User: Which surface of this ribonuclease H, from the Parcubacteria group, does the 75-residue minibinder cover?

Target: MIALYTDGGARGNPGIAGAGVHIQNEESETIEDCSKALGTATNNEAEYHAVILGLSRLIERYGGALTGMQVELKLDSELIGRQLIGTYRVKSPRLRALYNEVTRLRHSVPLLTITTIPREENKIADKLANKAMDGQK

Starting binder: NRLIRIAIKIFRIIEAIKREYRRRRRRRGYSSEPSDEDIELANIYIDLEDFLWELLQKMSPKDRRKAQRIIRRLQ

Modelled complex:
Amino acid sequence: MIALYTDGGARGNPGIAGAGVHIQNEESETIEDCSKALGTATNNEAEYHAVILGLSRLIERYGGALTGMQVELKLDSELIGRQLIGTYRVKSPRLRALYNEVTRLRHSVPLLTITTIPREENKIADKLANKAMDGQK
Amino acid sequence: NRLIRIAIKIFRIIEAIKREYRRRRRRRGYSSEPSDEDIELANIYIDLEDFLWELLQKMSPKDRRKAQRIIRRLQ
């Protein structure tokens, strides 16, 4: 089982934004850490971009093997997590475009589960997102 | 600079709603299902964020940067 930790944030909402991704194996060993500068975005957009980044990295790393792999997406935004599970509707046009991209990527990850975690349990992804924000003007 | 003052007030309301949503989540537990009120709060929060985005786009670049700097300090 793969644990995929994602976090996104913005400095001023909207503002300078970044995405952070931390991927672990079952033994909590790091498979990959990455981050991405997002330019200007809202906090919620950054959270979605982090999920897109994380799923994209898994797909690139594992290809077709990913279809038989259990992946747990862990994020600290209940709002985004609930939208992805289907409990909350995605009314915002800006967020719906990102939601649709996640849905497309999920076709390659059929054994995906989504878990909302406390912020205290998402420190590495948070640090990576902040690194991406700090590297921008 | 009425637009800047309005944007700051909207931001403060967004933060108040986020605090209430987080308080409700902690009280109900992280694995519990949200209530109808929780869902309504989440929808209001998103609507206000979209409105704040649009308001900032109506400002001059100079005023937008000033508003965003103030918002960042309040965060």

Expert: The binder's three helices span the target's R11–P14 segment, a polar patch around T42 and N44, and a region including E78, L79, R82, Y88 and L95. Every structure here is computed, and every verdict on binding rests on a prediction, not a measurement. Each round mutates the working design, the best binder so far.

User: Binder loop residue S32 only brushes target R82. Tell me if S32Q is predicted to compromise binding.

Expert: No, predicted binding is about the same, so S32 stays. Q32 hydrogen-bonds to R82 through its backbone, which needs no particular side chain.

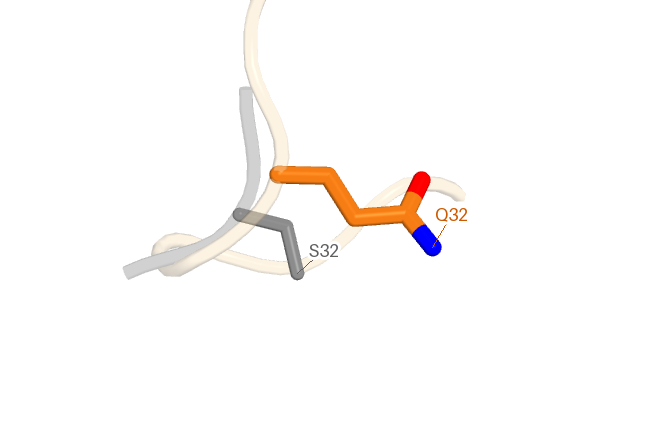
S32Q, with no target residue near enough to draw; close-ups show old side chains in gray, new ones in orange and target residues in blue. Each close-up shows one of several predicted models, with close polar atoms joined by dashes; a bond that most other predictions lack is treated as absent in the text.

User: The binder's last residue, Q75, hydrogen-bonds to the backbone of target G12. If we make Q75D, do we lose predicted affinity?

Expert: No, we gain a great deal in the prediction, and D75 is adopted. It keeps that bond and nestles against G12, while binder R25 gains a salt bridge to target E78. Its negative charge may suit nearby target R11.

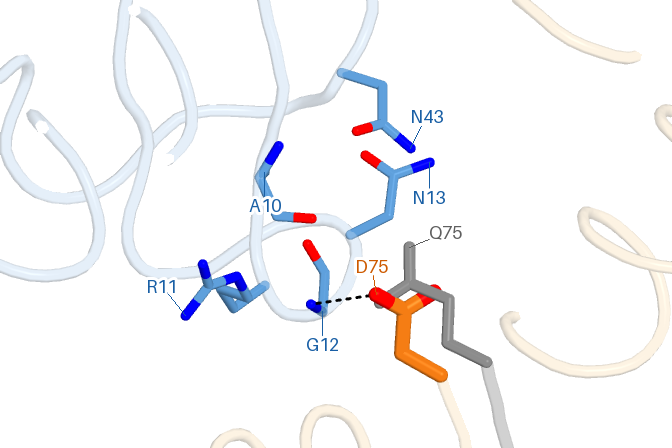
Q75D beside target R11, G12 and N13.

User: Binder R28 forms a salt bridge with target E78 near the like-charged R82, and binder D50 hydrogen-bonds to target S92. Would R28A with D50E tighten or loosen the modelled grip?

Expert: Loosen it greatly, so both are dropped. The variant has no reliable predicted placement. Removing the bridge or lengthening the acid could be responsible.

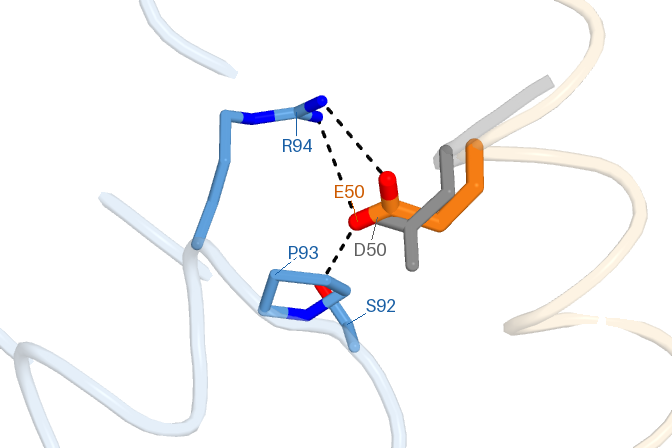
D50E near target S92, P93 and R94.

User: Binder I71, in helix 3, rests on target G12. Does the I71F variant lose predicted affinity?

Expert: No, it gains predicted affinity and becomes the working design. F71 covers both G12 and P14 of the target, probably because a flat ring fits well against glycine and proline.

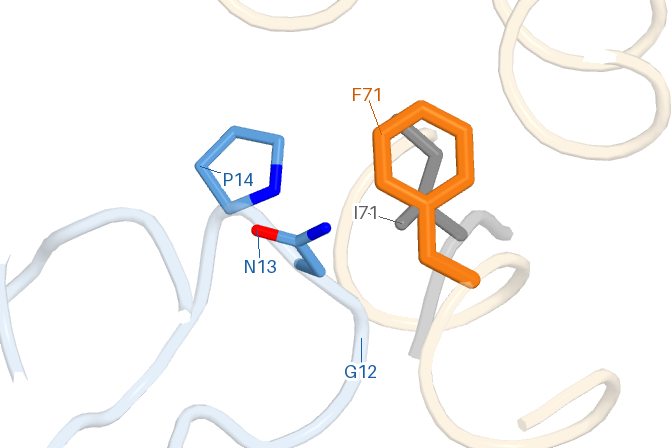
I71F with target G12, N13 and P14.

User: Binder I46 touches target L79 and L95, and binder R72 lies against target R11. What's the verdict on I46V with R72A?

Expert: Favorable: stronger predicted binding, and both carry forward. V46 retains both leucine contacts, while A72 just grazes target R11 and G12. Separating two positive charges may help, though neither mutation is tested alone.

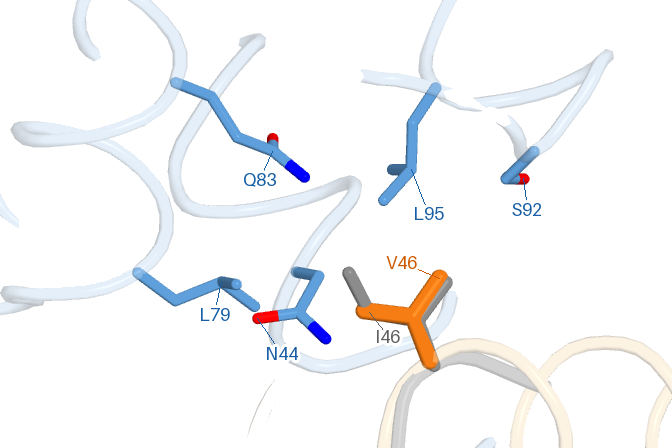
I46V among target N44, L79 and L95.

User: Binder F71 now leans on target P14. Can you tell me whether F71I loses or gains affinity relative to the working design?

Expert: It loses predicted affinity, so F71 stays. Isoleucine contacts target G12 instead of P14, supporting the idea that the ring's reach matters.

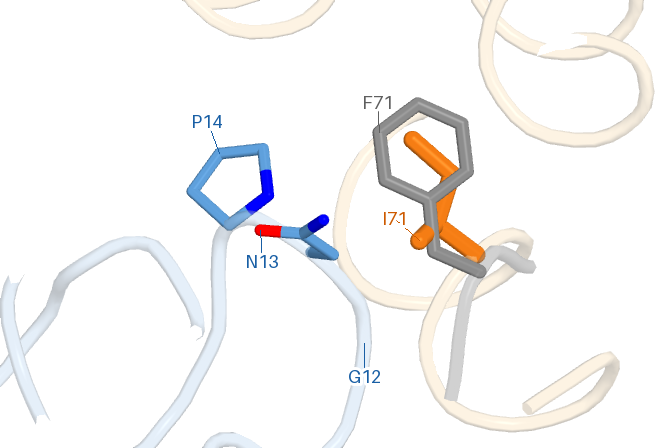
F71I with target G12, N13 and P14.

User: In helix 2, binder Y45 hydrogen-bonds to target N44 and touches L79, while binder E49 hydrogen-bonds to target N13, T42 and N44. Tell me if Y45H with E49L compromises binding.

Expert: Yes, predicted binding is badly compromised, and the pair is discarded. H45 hardly reaches the target, and L49 meets N13 and T42 without hydrogen bonds. Leaving those polar groups unpartnered is a plausible cost.

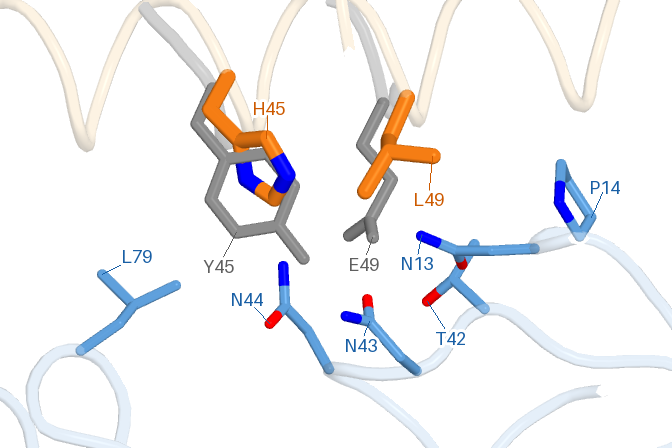
Y45H and E49L near target N13, T42, N44 and L79.

User: Binder Y30 touches target P118, S32 bonds to target R82 through its backbone, N43 has no steady partner, and D75 bonds to target G12. If we make Y30L, S32G, N43H and D75Q, do we lose affinity?

Expert: No, we gain predicted affinity and keep all four. L30 holds P118, G32 skims R82, H43 lightly meets target R89 and K91, and Q75 bonds to the backbones of target A10 and G12. Aspartate is evidently dispensable here, but no single mutation can take the credit.

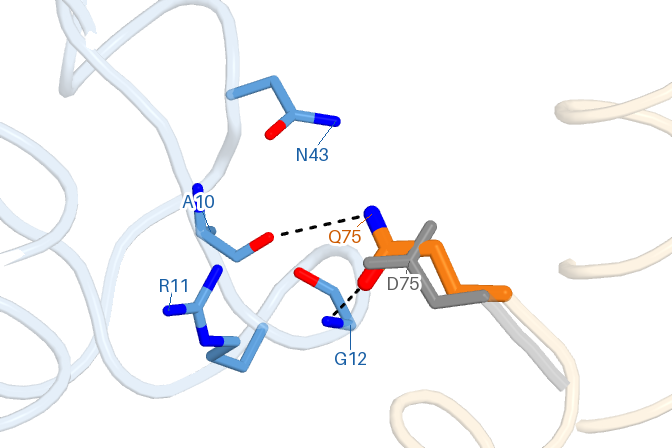
D75Q beside target A10, R11 and G12.

User: Binder F11, in helix 1, lies against target N13, and binder Y45 still engages target N44 and L79. Would F11N with Y45I tighten or loosen the grip?

Expert: Tighten it, by prediction, and both join the working design. N11 hydrogen-bonds to N13's backbone, and binder E15 also gains a bond to N13. I45 makes only faint contact, so the new polar bonds may outweigh the lost tyrosine contacts.

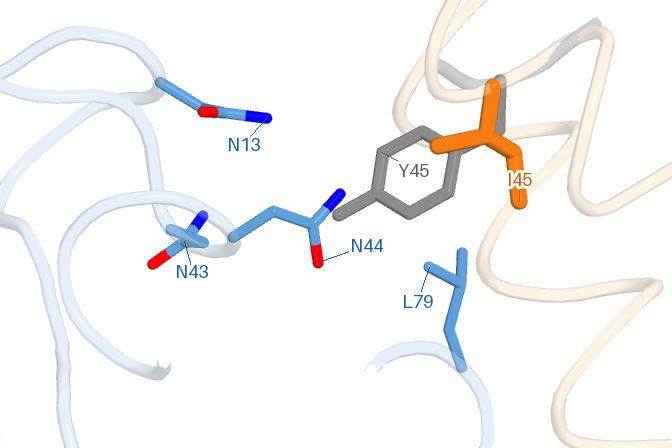
Y45I near target N13, N44 and L79.

User: Binder I14 grazes target N13, Y21 hydrogen-bonds to target E78 and Y88, L30 touches target P118, and H43 lies along target R89 and K91. Does a variant with I14V, Y21F, L30A and H43Y lose affinity?

Expert: Yes, much predicted affinity is lost, and none is kept. V14 remains marginal, F21 loses both bonds, and A30 lets go of P118. Those losses probably outweigh Y43's new bond to the R89 backbone.

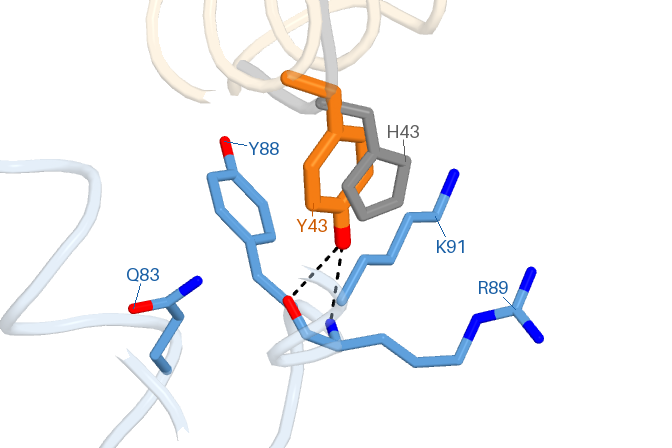
H43Y with target Y88, R89 and K91.

User: Binder I39 sits on target Y88, and binder Q68 brushes target P14 and T40. What's the verdict on I39V with Q68I?

Expert: Indifferent: no real predicted change, so the working design stands. V39 still meets Y88 and I68 stays peripheral, which may explain the tolerance.

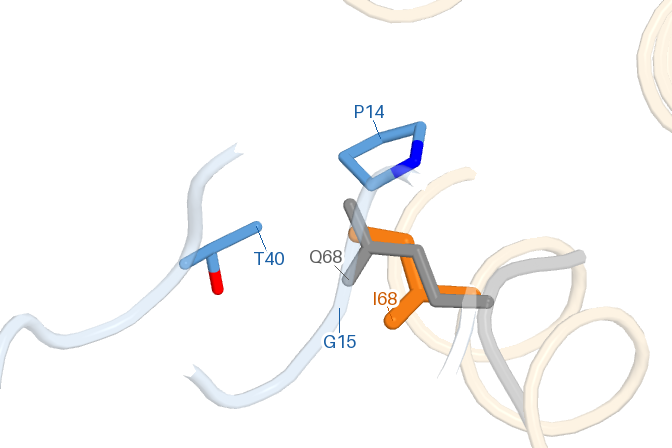
Q68I near target P14, G15 and T40.

User: Binder E49 bonds to target N13 and N44, and binder L56 touches target P14. Does E49R with L56M lose or gain affinity against the working design?

Expert: It loses heavily in the prediction and is set aside. No trustworthy bound arrangement emerges. A longer, oppositely charged residue could disrupt the asparagine bonds, although M56 may contribute.

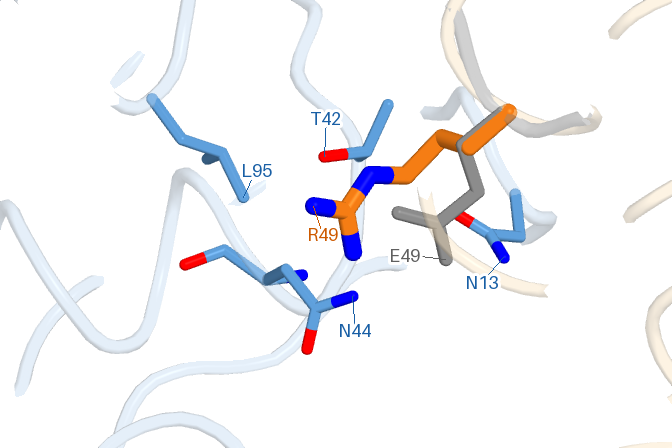
E49R laid onto the earlier design's pose, with target N13, T42 and N44.

User: Binder E33 makes a salt bridge to target R82, D50 bonds to target S92, W53 touches target P14 and R94, and A72 touches target R11. Tell me if E33D, D50G, W53Y and A72K together compromise binding.

Expert: Yes, severely in the prediction, so all are dropped. D33 loses the bridge and G50 loses S92, while Y53 and K72 keep their partners. The missing polar links are likely costs, and glycine may also destabilize helix 2.

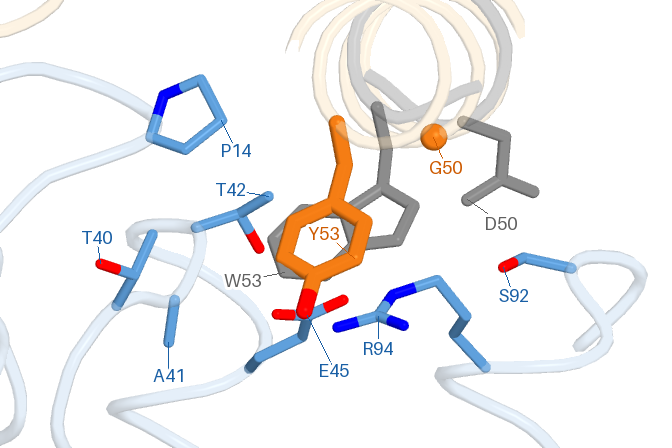
W53Y and D50G near target P14, S92 and R94.

User: Binder D38, early in helix 2, scarcely meets target Y88. If we make D38I, do we lose affinity?

Expert: Yes, predicted affinity falls steeply, and D38 stays. I38 has no steady partner, and the salt bridge to target E78 shifts from binder R28 to R25. The direct contacts don't explain so large a drop; aspartate may support the binder's own shape.

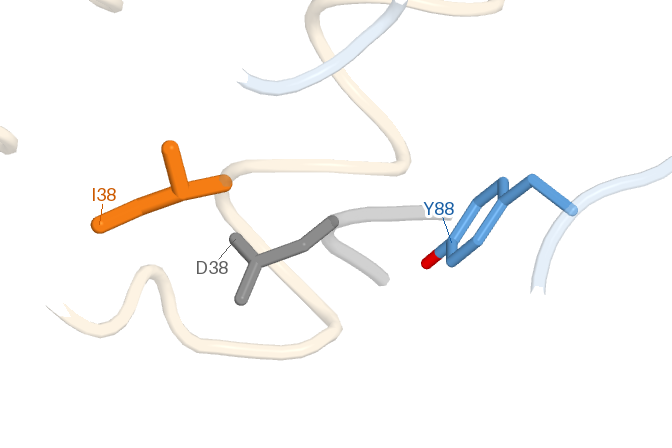
D38I beside target Y88.

User: Binder A42 fits against target L79 and Y88, and binder V46 against target L79 and L95. Would A42M with V46T tighten or loosen the grip?

Expert: Loosen it sharply, by prediction, so neither is kept. M42 retains only L79, and T46 makes just glancing contacts. Extra bulk and a hydroxyl probably fit this hydrophobic patch poorly.

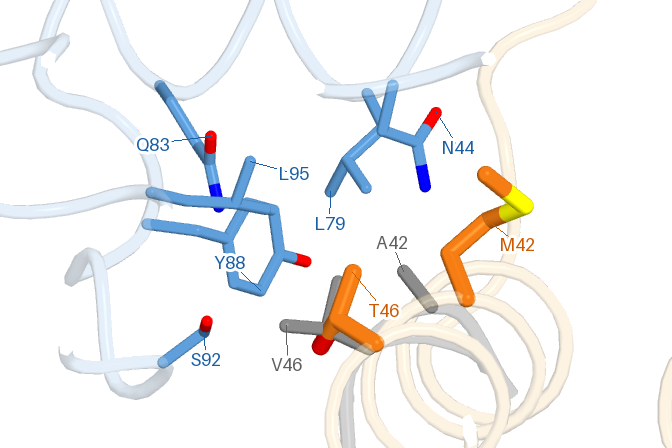
A42M and V46T among target L79, Y88 and L95.

User: Binder L30 touches target P118, and binder F71 covers target G12 and P14. Does the variant with L30N and F71W lose affinity?

Expert: Yes, predicted affinity is lost, and the working design stands. N30 largely releases P118. W71 adds a bond to P14's backbone, but binder Q75 loses its bond to G12. The larger ring may displace the binder's tail, though N30 could equally be responsible.

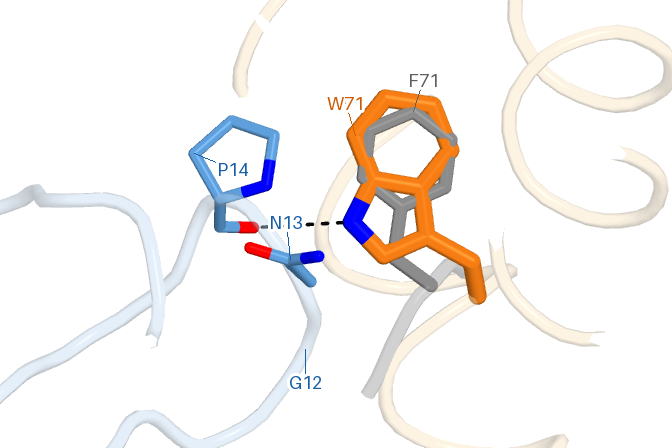
F71W with target G12, N13 and P14.

User: Binder H43 touches target R89 and K91, E49 bonds to target N13 and N44, Q68 grazes target P14 and T40, and Q75 bonds to target G12. What's the verdict on H43D, E49Y, Q68V and Q75R?

Expert: Unfavorable: far weaker predicted binding, so none carries forward. V68 reaches target G15, but D43 and R75 make little contact, and Y49 bonds only to N13. Several lost interactions could share the blame.

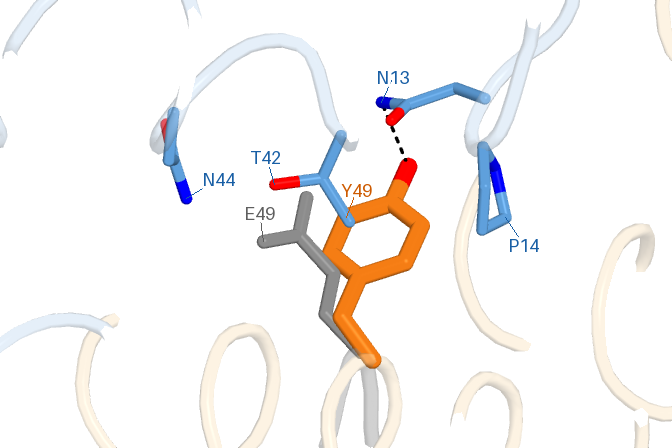
E49Y near target N13, T42 and N44.

User: Binder Y21 hydrogen-bonds to target E78 and Y88. Does Y21F alone lose or gain affinity relative to the working design?

Expert: It loses predicted affinity, so Y21 stays. F21 lies against target E78, L79 and Y88 but bonds to none, suggesting that the hydroxyl matters.

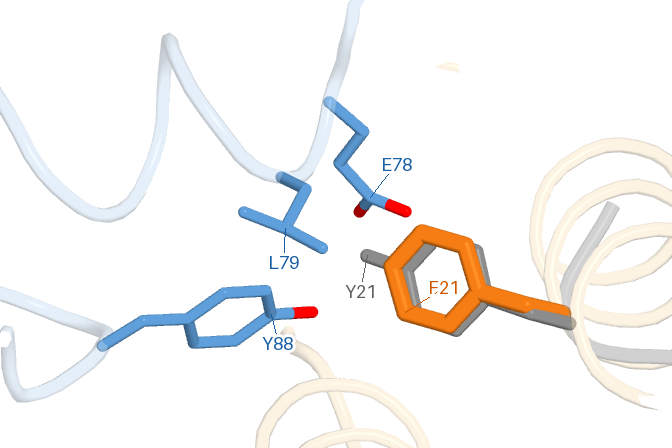
Y21F among target E78, L79 and Y88.

User: Which design comes out best, and what does this target want?

Expert: The round nine design, with a confidently modelled interface and far stronger predicted binding than the start. It carries F11N, Y30L, S32G, N43H, Y45I, I46V, I71F and R72A.

Final binder: NRLIRIAIKINRIIEAIKREYRRRRRRRGLSGEPSDEDIELAHIIVDLEDFLWELLQKMSPKDRRKAQRIFARLQ

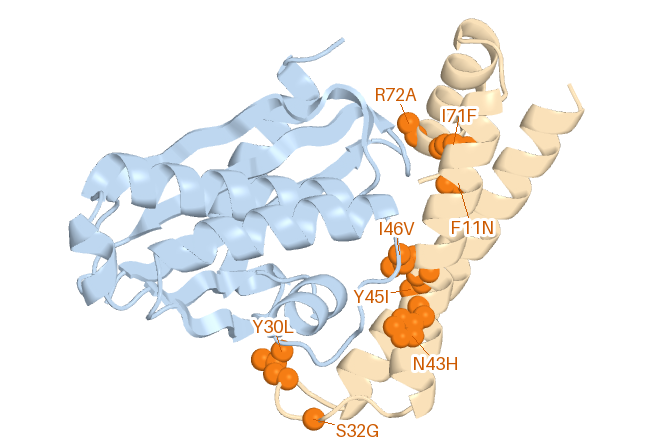
The final complex, with the target pale blue, the binder pale orange and side chains that differ from the start as orange spheres.

Single mutations give the clearest lessons. The predictions favor phenylalanine over isoleucine at binder 71, against target G12 and P14, tyrosine at 21 for target E78 and Y88, and aspartate over isoleucine at 38. At 75, aspartate wins alone, although the best design has glutamine; both bond to target G12.

Combined mutations suggest, less firmly, polar partners for polar sites: binder N11, E15 and E49 around target N13, D50 for target S92, and R28 and E33 for target E78 and R82. The favored design also places small nonpolar side chains at 42 and 46 against target L79, leucine at 30 against target P118, and W53 and L56 on target P14. The predictions lean against replacing E49 or D50, adding bulk at 42 or polarity at 46, and putting positive charge at 72 or 75 beside target R11.